# Fitting a helical minibinder to a sulfur carrier protein

A loop tyrosine, approached by two binder helices at once, was the most distinctive residue of this site. It belonged to the molybdopterin synthase sulfur carrier subunit from Pseudomonadota, the target of a 76-residue minibinder.

Target sequence: MRVIHVTYFAALRDATGFAEETLKTEAKTVKALFQELAAKYRWPLSDTDIRFAINDRYHPADTVLNEGDKIVFIPPVAGG

Starting binder: NPPNATPEERGFNEFMQALIDQLMAWLAGQITDYEMIRKIIKLGESILEQAKTSDEKPDPKIIAQLEEALKEAKAQ

Folding the sequences together gives this model.
Amino acid sequence: MRVIHVTYFAALRDATGFAEETLKTEAKTVKALFQELAAKYRWPLSDTDIRFAINDRYHPADTVLNEGDKIVFIPPVAGG
Amino acid sequence: NPPNATPEERGFNEFMQALIDQLMAWLAGQITDYEMIRKIIKLGESILEQAKTSDEKPDPKIIAQLEEALKEAKAQ
């Protein structure tokens, strides 16, 4: 179980009600964390619509999460 | 993405494009959330440094586009 810090923007901020959240998770990868949060908050975006940063760096979605990681989800720009 | 890009290079290029899209939407007046854009700019600067120092160099055209978008957004 890991403590993770997440930042939400745009539609994700609206869906969660938070700009930032600190949470405990058993997800082992960023992709698994995204899927957990998508189910929790019922947002309709898939992990192919979202881009991830960990600790202000790009990492692949299968990157293993570490204790205290800072995750940023970058949603798509709202269609017009 | 170049035709011979690895999956990681393609993911990095796509990530930078997503940042560029956010910055361009801000510059066009389509985004009004100033706190979000401040965080995107700070993240984009870190990502640009990662891209320039990475052994797996992403597409230089996308790096240049990100650099320009950041420069314009910061001038706001």

All structures were computed, and each change in binding reflects how a structure prediction model scored that variant's interface, with nothing measured.

The tyrosine was target Y58. Binder helix 1 ran from it past target R51 to a nonpolar stretch, I74 through V77, while helix 2 crossed target F9 and followed the loop from D56 to Y58. Each step applied one or more replacements to the incumbent, the best binder so far.

## Helix 1 over the target's strands

Step 1 made the helix 1 replacement F15L, which was predicted to stabilize the complex. The phenylalanine had lain against target R51, F52, A53, Y58 and I74, whereas leucine kept only Y58. Binder E8 gained a backbone hydrogen bond to that tyrosine, and binder I47 lost touch with it. Perhaps the smaller side chain let the helix settle more comfortably. L15 was carried forward.

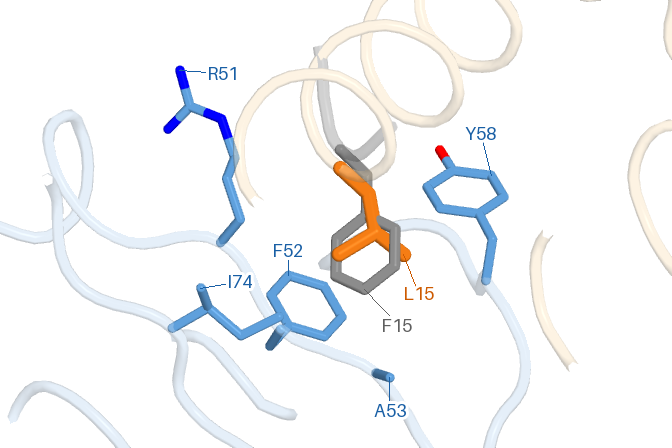
F15L beside target R51, F52, A53, Y58 and I74, with the old side chain gray, the new one orange and target residues blue. Each close-up shows one of several predicted models, with close polar atoms joined by dashes; the description keeps to bonds found in a majority of the models.

Step 2, P7I/G11F/A18V/I40W, was far less likely to bind, by the model. Binder P7 and G11 had grazed target Y58, A18 had rested on target R51, and I40 on target F9. The variant could not be placed reliably, so crowding by the larger side chains was only a guess.

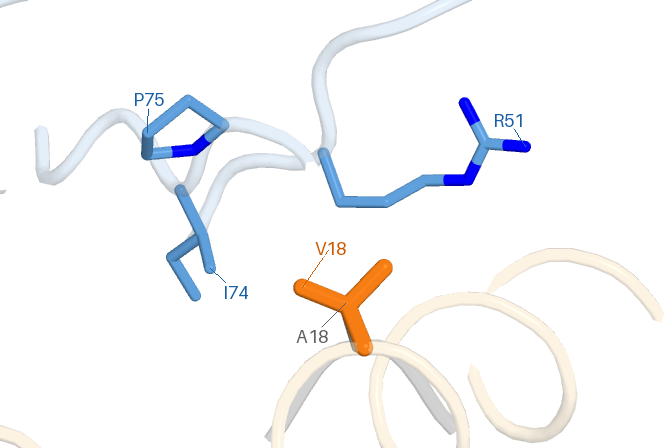
A18V near target R51, I74 and P75, with the variant laid onto the earlier design's pose.

In step 3, A18D alone proved inferior by the score. Aspartate might seem a natural partner for target R51, but it only leaned against the arginine, as alanine had, without forming a salt bridge. Farther along helix 1, L19 lost target I74 and A25 lost target V77, suggesting that the replacement disturbed how the helix sat.

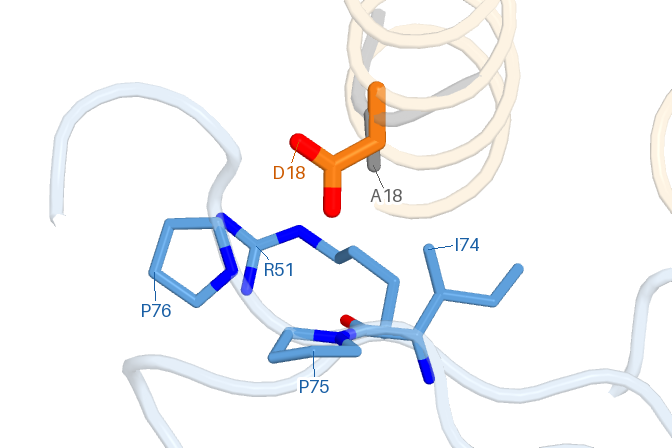
A18D with target R51, I74, P75 and P76.

## Both helices around the tyrosine loop

Step 4 tried S46A/E67D and came out about level by the score. On helix 2, S46 had hydrogen-bonded to the backbone of target D56, which alanine merely brushed; position 67, on helix 3, stayed clear of the target. The serine's bond appeared dispensable, but the incumbent remained.

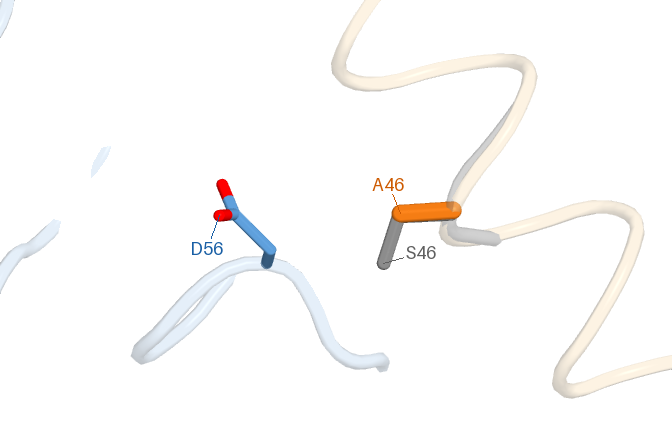
S46A next to target D56.

G11V/A18E/A25I/Q50K, in step 5, was predicted to destabilize the complex severely. It altered small helix 1 residues facing target Y58, R51 and V77, and removed the helix 2 glutamine that bonded to the backbone of target Y58. With no trustworthy arrangement of the chains, no single replacement could be blamed.

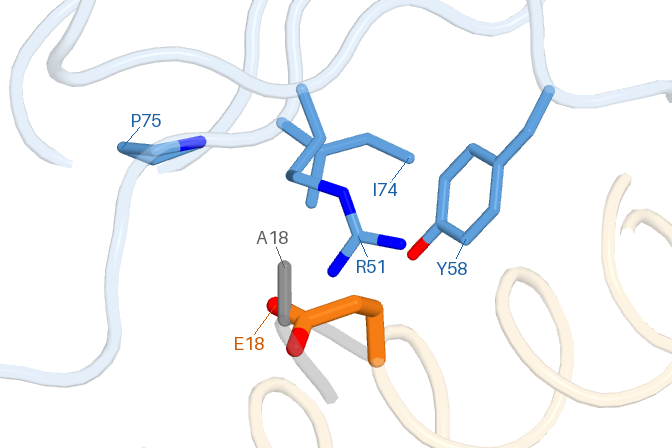
A18E among target R51, Y58, I74 and P75.

Step 6 combined E8W/L43V/I47D/Q50D and was far inferior by the score. Tryptophan gave up the contacts of binder E8 with target Y58 and P60. On helix 2, D50 formed a salt bridge with target R57, D47 took over the bond to the target Y58 backbone, and K39 switched from target E20 to D56. Binder I40 also left target F9. The helix seemed to have slid, gaining polar contacts at the expense of its original fit.

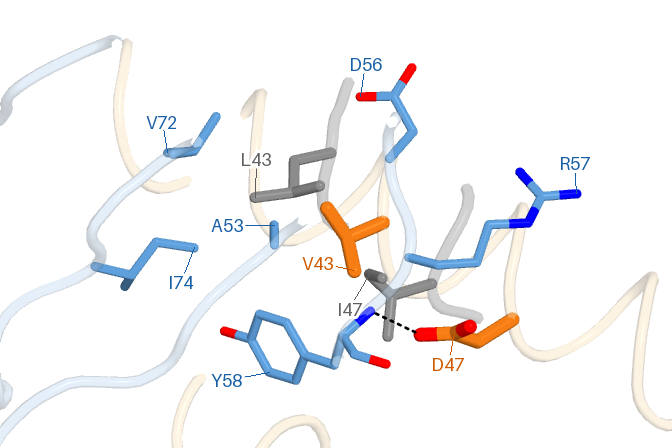
L43V and I47D with target A53, D56, R57, Y58, V72 and I74.

## Helix 1 from the tyrosine to the proline patch

With G11E/Q22Y, step 7 produced a design more likely to bind, by the model. Where glycine had offered almost nothing, E11 lay against target Y58 and hydrogen-bonded to it and to the backbone of target A61. Binder Y22 kept the glutamine's bond to the target P75 backbone while spreading over target A10, I74, P75, P76 and V77, a nonpolar surface well suited to an aromatic ring. Binder L19 and A25 lost their packing on that patch. Both replacements entered the incumbent, their separate shares unknown.

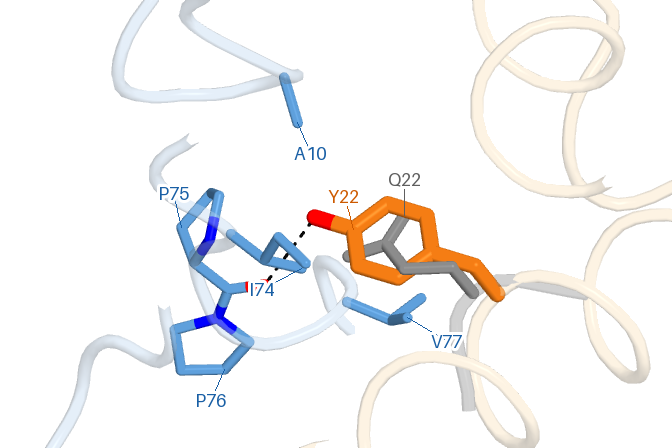
Q22Y against target A10, I74, P75, P76 and V77.

Step 8, E14Q, left the predicted stability essentially unchanged. The helix 1 glutamate's salt bridge with target R51 became a hydrogen bond, and the side chain still ran alongside the arginine. A neutral polar partner apparently served as well as a charged one. The incumbent stayed as it was.

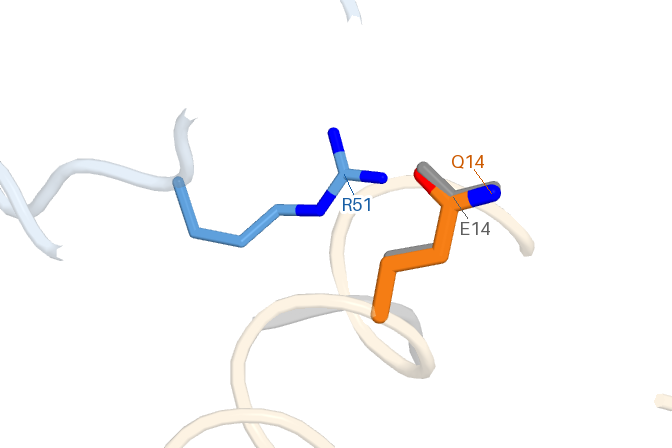
E14Q beside target R51.

Step 9 introduced E11R/L15V/Y22F/M36H, and the model judged binding much less likely. R11 stayed near target Y58 and A61 without the glutamate's hydrogen bonds, and F22, lacking a hydroxyl, lost the bond to target P75. Binder V15 added contact with target R51, and H36 bonded to the backbone of target A10. The lost hydrogen bonds were plausible causes, though neither position was isolated.

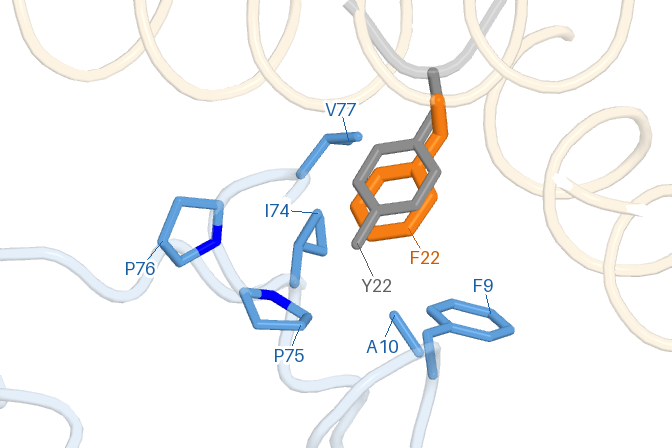
Y22F with target F9, A10 and I74 through V77.

For step 10, E11W/L15W/A18D/K39W, the prediction was a strongly destabilized complex. W15 reached target R51, F52, Y58 and I74, W39 traded the salt bridge with target E20 for nonpolar contacts, and D18 now paired with target R51. However, W11 found no lasting partner, and binder E8 let go of target Y58 and P60. The added bulk may have pried the start of helix 1 away.

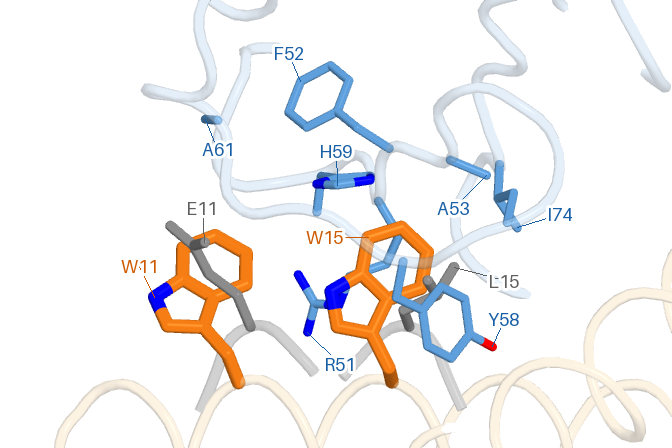
L15W and E11W near target R51, F52, Y58, A61 and I74.

## The binder's loop and helix 2

Step 11, E14Q/I37M/E56M/P58L, was superior by the score. Q14 again hydrogen-bonded to target R51, an exchange that had been neutral alone. In the binder's loop, M56 only skimmed target Y58, while L58, like M37 on helix 2, made no persistent contact. The contacts did not explain the gain. All four replacements were carried forward.

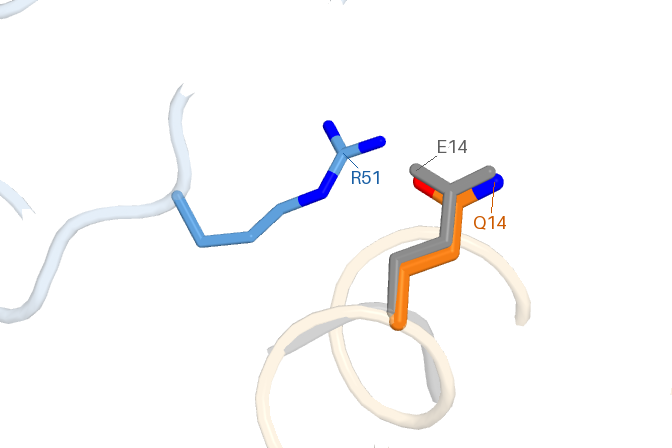
E14Q and its neighbor, target R51.

Q50W/M56W followed in step 12 and made binding less likely, by the model. Q50 had lain along target R57 and Y58 and bonded to the latter's backbone, whereas W50 hardly reached R57. Although W56 settled against target Y58, binder E8 lost its bond there and S46 its packing against target D56. The new aromatic contact seemed a poor exchange for the glutamine's fit.

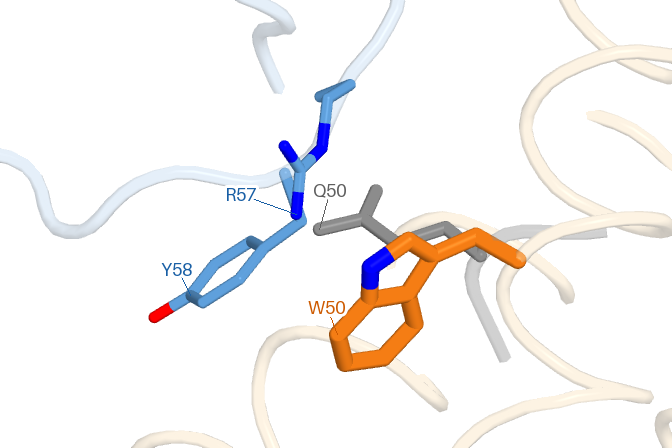
Q50W beside target R57 and Y58.

Step 13 paired E8F/L43K and was predicted to destabilize the complex. F8 preserved the contacts with target Y58 and P60, reasonably enough for a position that bonded through backbone. L43 had rested against target D56; lysine formed a salt bridge with it and reached target F9 and V72. Placing a charge near those nonpolar residues may have cost more than the bridge returned, but F8 could not be excluded.

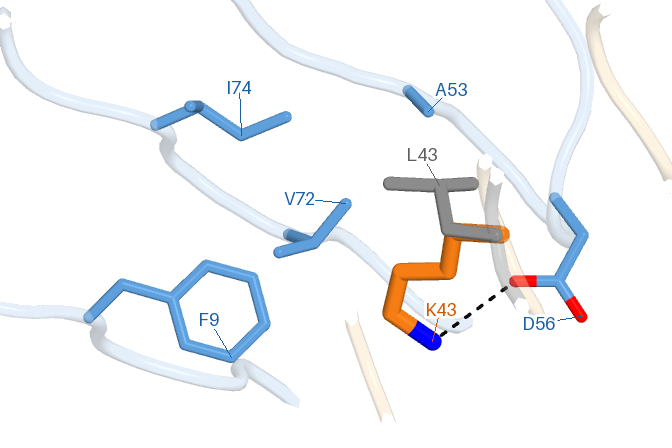
L43K among target F9, A53, D56, V72 and I74.

In step 14, M37I/S46A was about as likely to bind as the incumbent, by the model, and was not kept. Position 37 remained off the interface, and A46 touched target D56 without the serine's hydrogen bond. Since restoring I37 seemed harmless, the gain in step 11 more probably involved the binder's loop replacements.

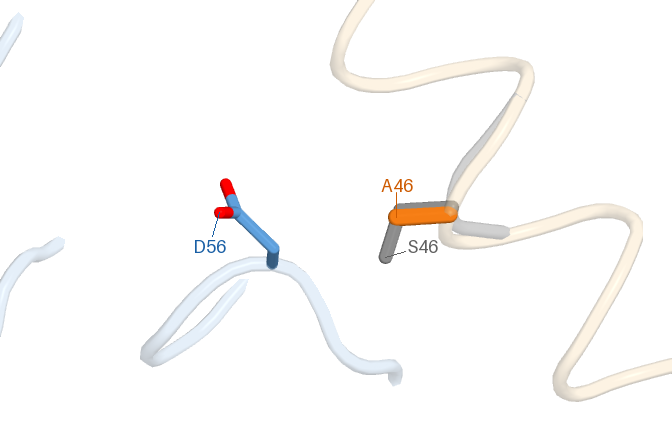
S46A alongside target D56.

## Across the two-helix face

Step 15, F12Y/L15K, was markedly inferior by the score. Y12 stayed against target Y58, as phenylalanine had. K15 kept that contact too and bonded to the backbone of target F52, but binder A18 parted from target R51. A lysine partly buried close to that arginine was a plausible liability, though the added hydroxyl at position 12 was never tested separately.

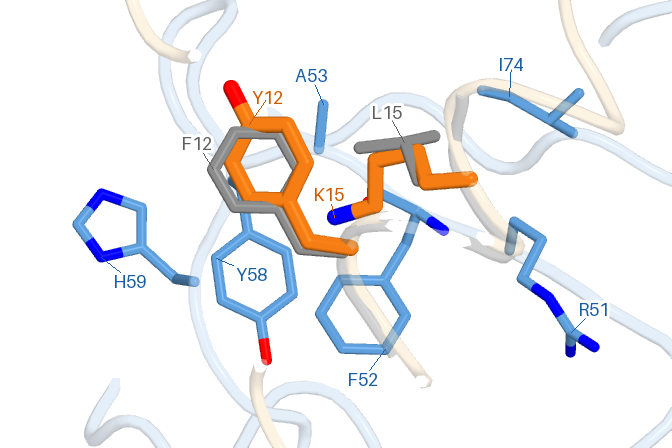
L15K and F12Y with target R51, F52, A53, Y58, H59 and I74.

The replacements of step 16, Y22V/L43R/S46A/Q50F, left the design far less likely to bind, by the model. They removed the ring covering the target's proline patch along with the side chains that bonded to the backbone of target D56 and Y58. No dependable pose emerged, perhaps because both helices lost their footing together.

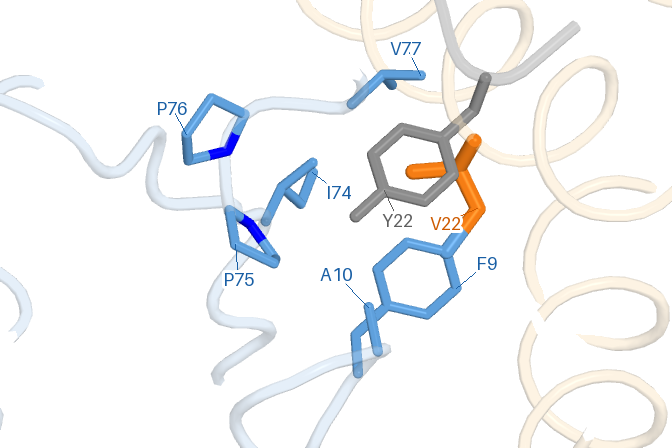
Y22V near target F9, A10 and I74 through V77.

Step 17 put M36I/I47Y on helix 2, and a large destabilization was predicted. Methionine had covered target F9 and A10, but the shorter, branched isoleucine met target R13 instead. Y47 retained target R57 and added A53. Meanwhile, target R51 exchanged binder A18 for L15, suggesting that one or both replacements had also shifted helix 1.

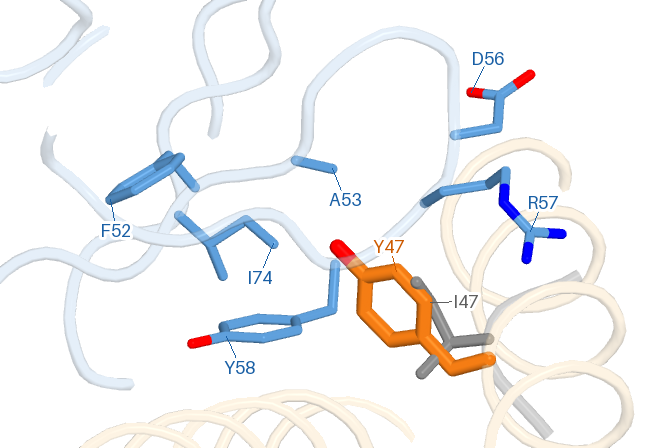
I47Y with target F52, A53, D56, R57, Y58 and I74.

Step 18, E11D/L19I, was neither superior nor inferior by the score. The shorter aspartate still lay against target Y58 but no longer hydrogen-bonded to it, and position 19 only grazed target I74 with either side chain. The E11 bond therefore looked less important than its appearance in step 7 had suggested. Neither replacement was kept.

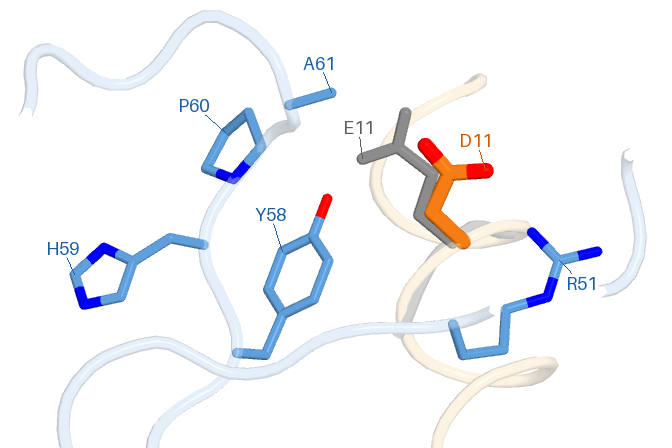
E11D near target R51, Y58, H59, P60 and A61.

## The whole interface

The best design overall was the incumbent from step 11, carrying G11E/E14Q/F15L/Q22Y/I37M/E56M/P58L. It was far superior to the start by the score, and its interface was predicted with confidence.

Final binder: NPPNATPEEREFNQLMQALIDYLMAWLAGQITDYEMMRKIIKLGESILEQAKTSDMKLDPKIIAQLEEALKEAKAQ

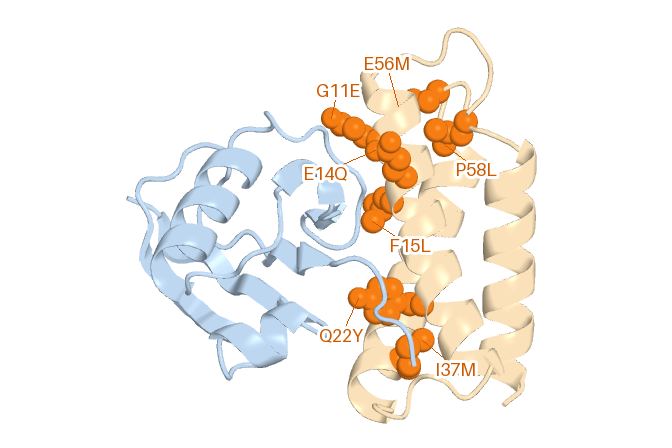
The final complex, with the target pale blue, the binder pale orange and side chains that differ from the start as orange spheres.

The predictions favored a binder that surrounded target Y58 without crowding it. On helix 1, that meant leucine over phenylalanine at 15, the only improvement isolated to a single replacement, supported by F12, a backbone hydrogen bond from position 8 and either acidic residue at 11. Opposite target R51, glutamate or glutamine served at 14, and alanine was preferred to aspartate at 18. At the proline patch, the favored design used Y22, whose ring covered nonpolar surface while its hydroxyl was available to the target P75 backbone.

Helix 2 did best with its original contact face: M36, K39 and I40 around target F9, and L43, I47 and Q50 along target D56 to Y58, with the glutamine bonding to the backbone. Salt bridges from binder D33 and K39 to target R13 and E20 remained, while the S46 hydrogen bond seemed optional.

The predictions disfavored variants with new charges at binder positions 15, 18 or 43, large rings at 11, 47 or 50, or no tyrosine at 22 once it had been gained, although most of that evidence came from combined replacements. Extra contacts alone were a poor guide, since several variants gained salt bridges or broader packing and were still predicted to bind less well.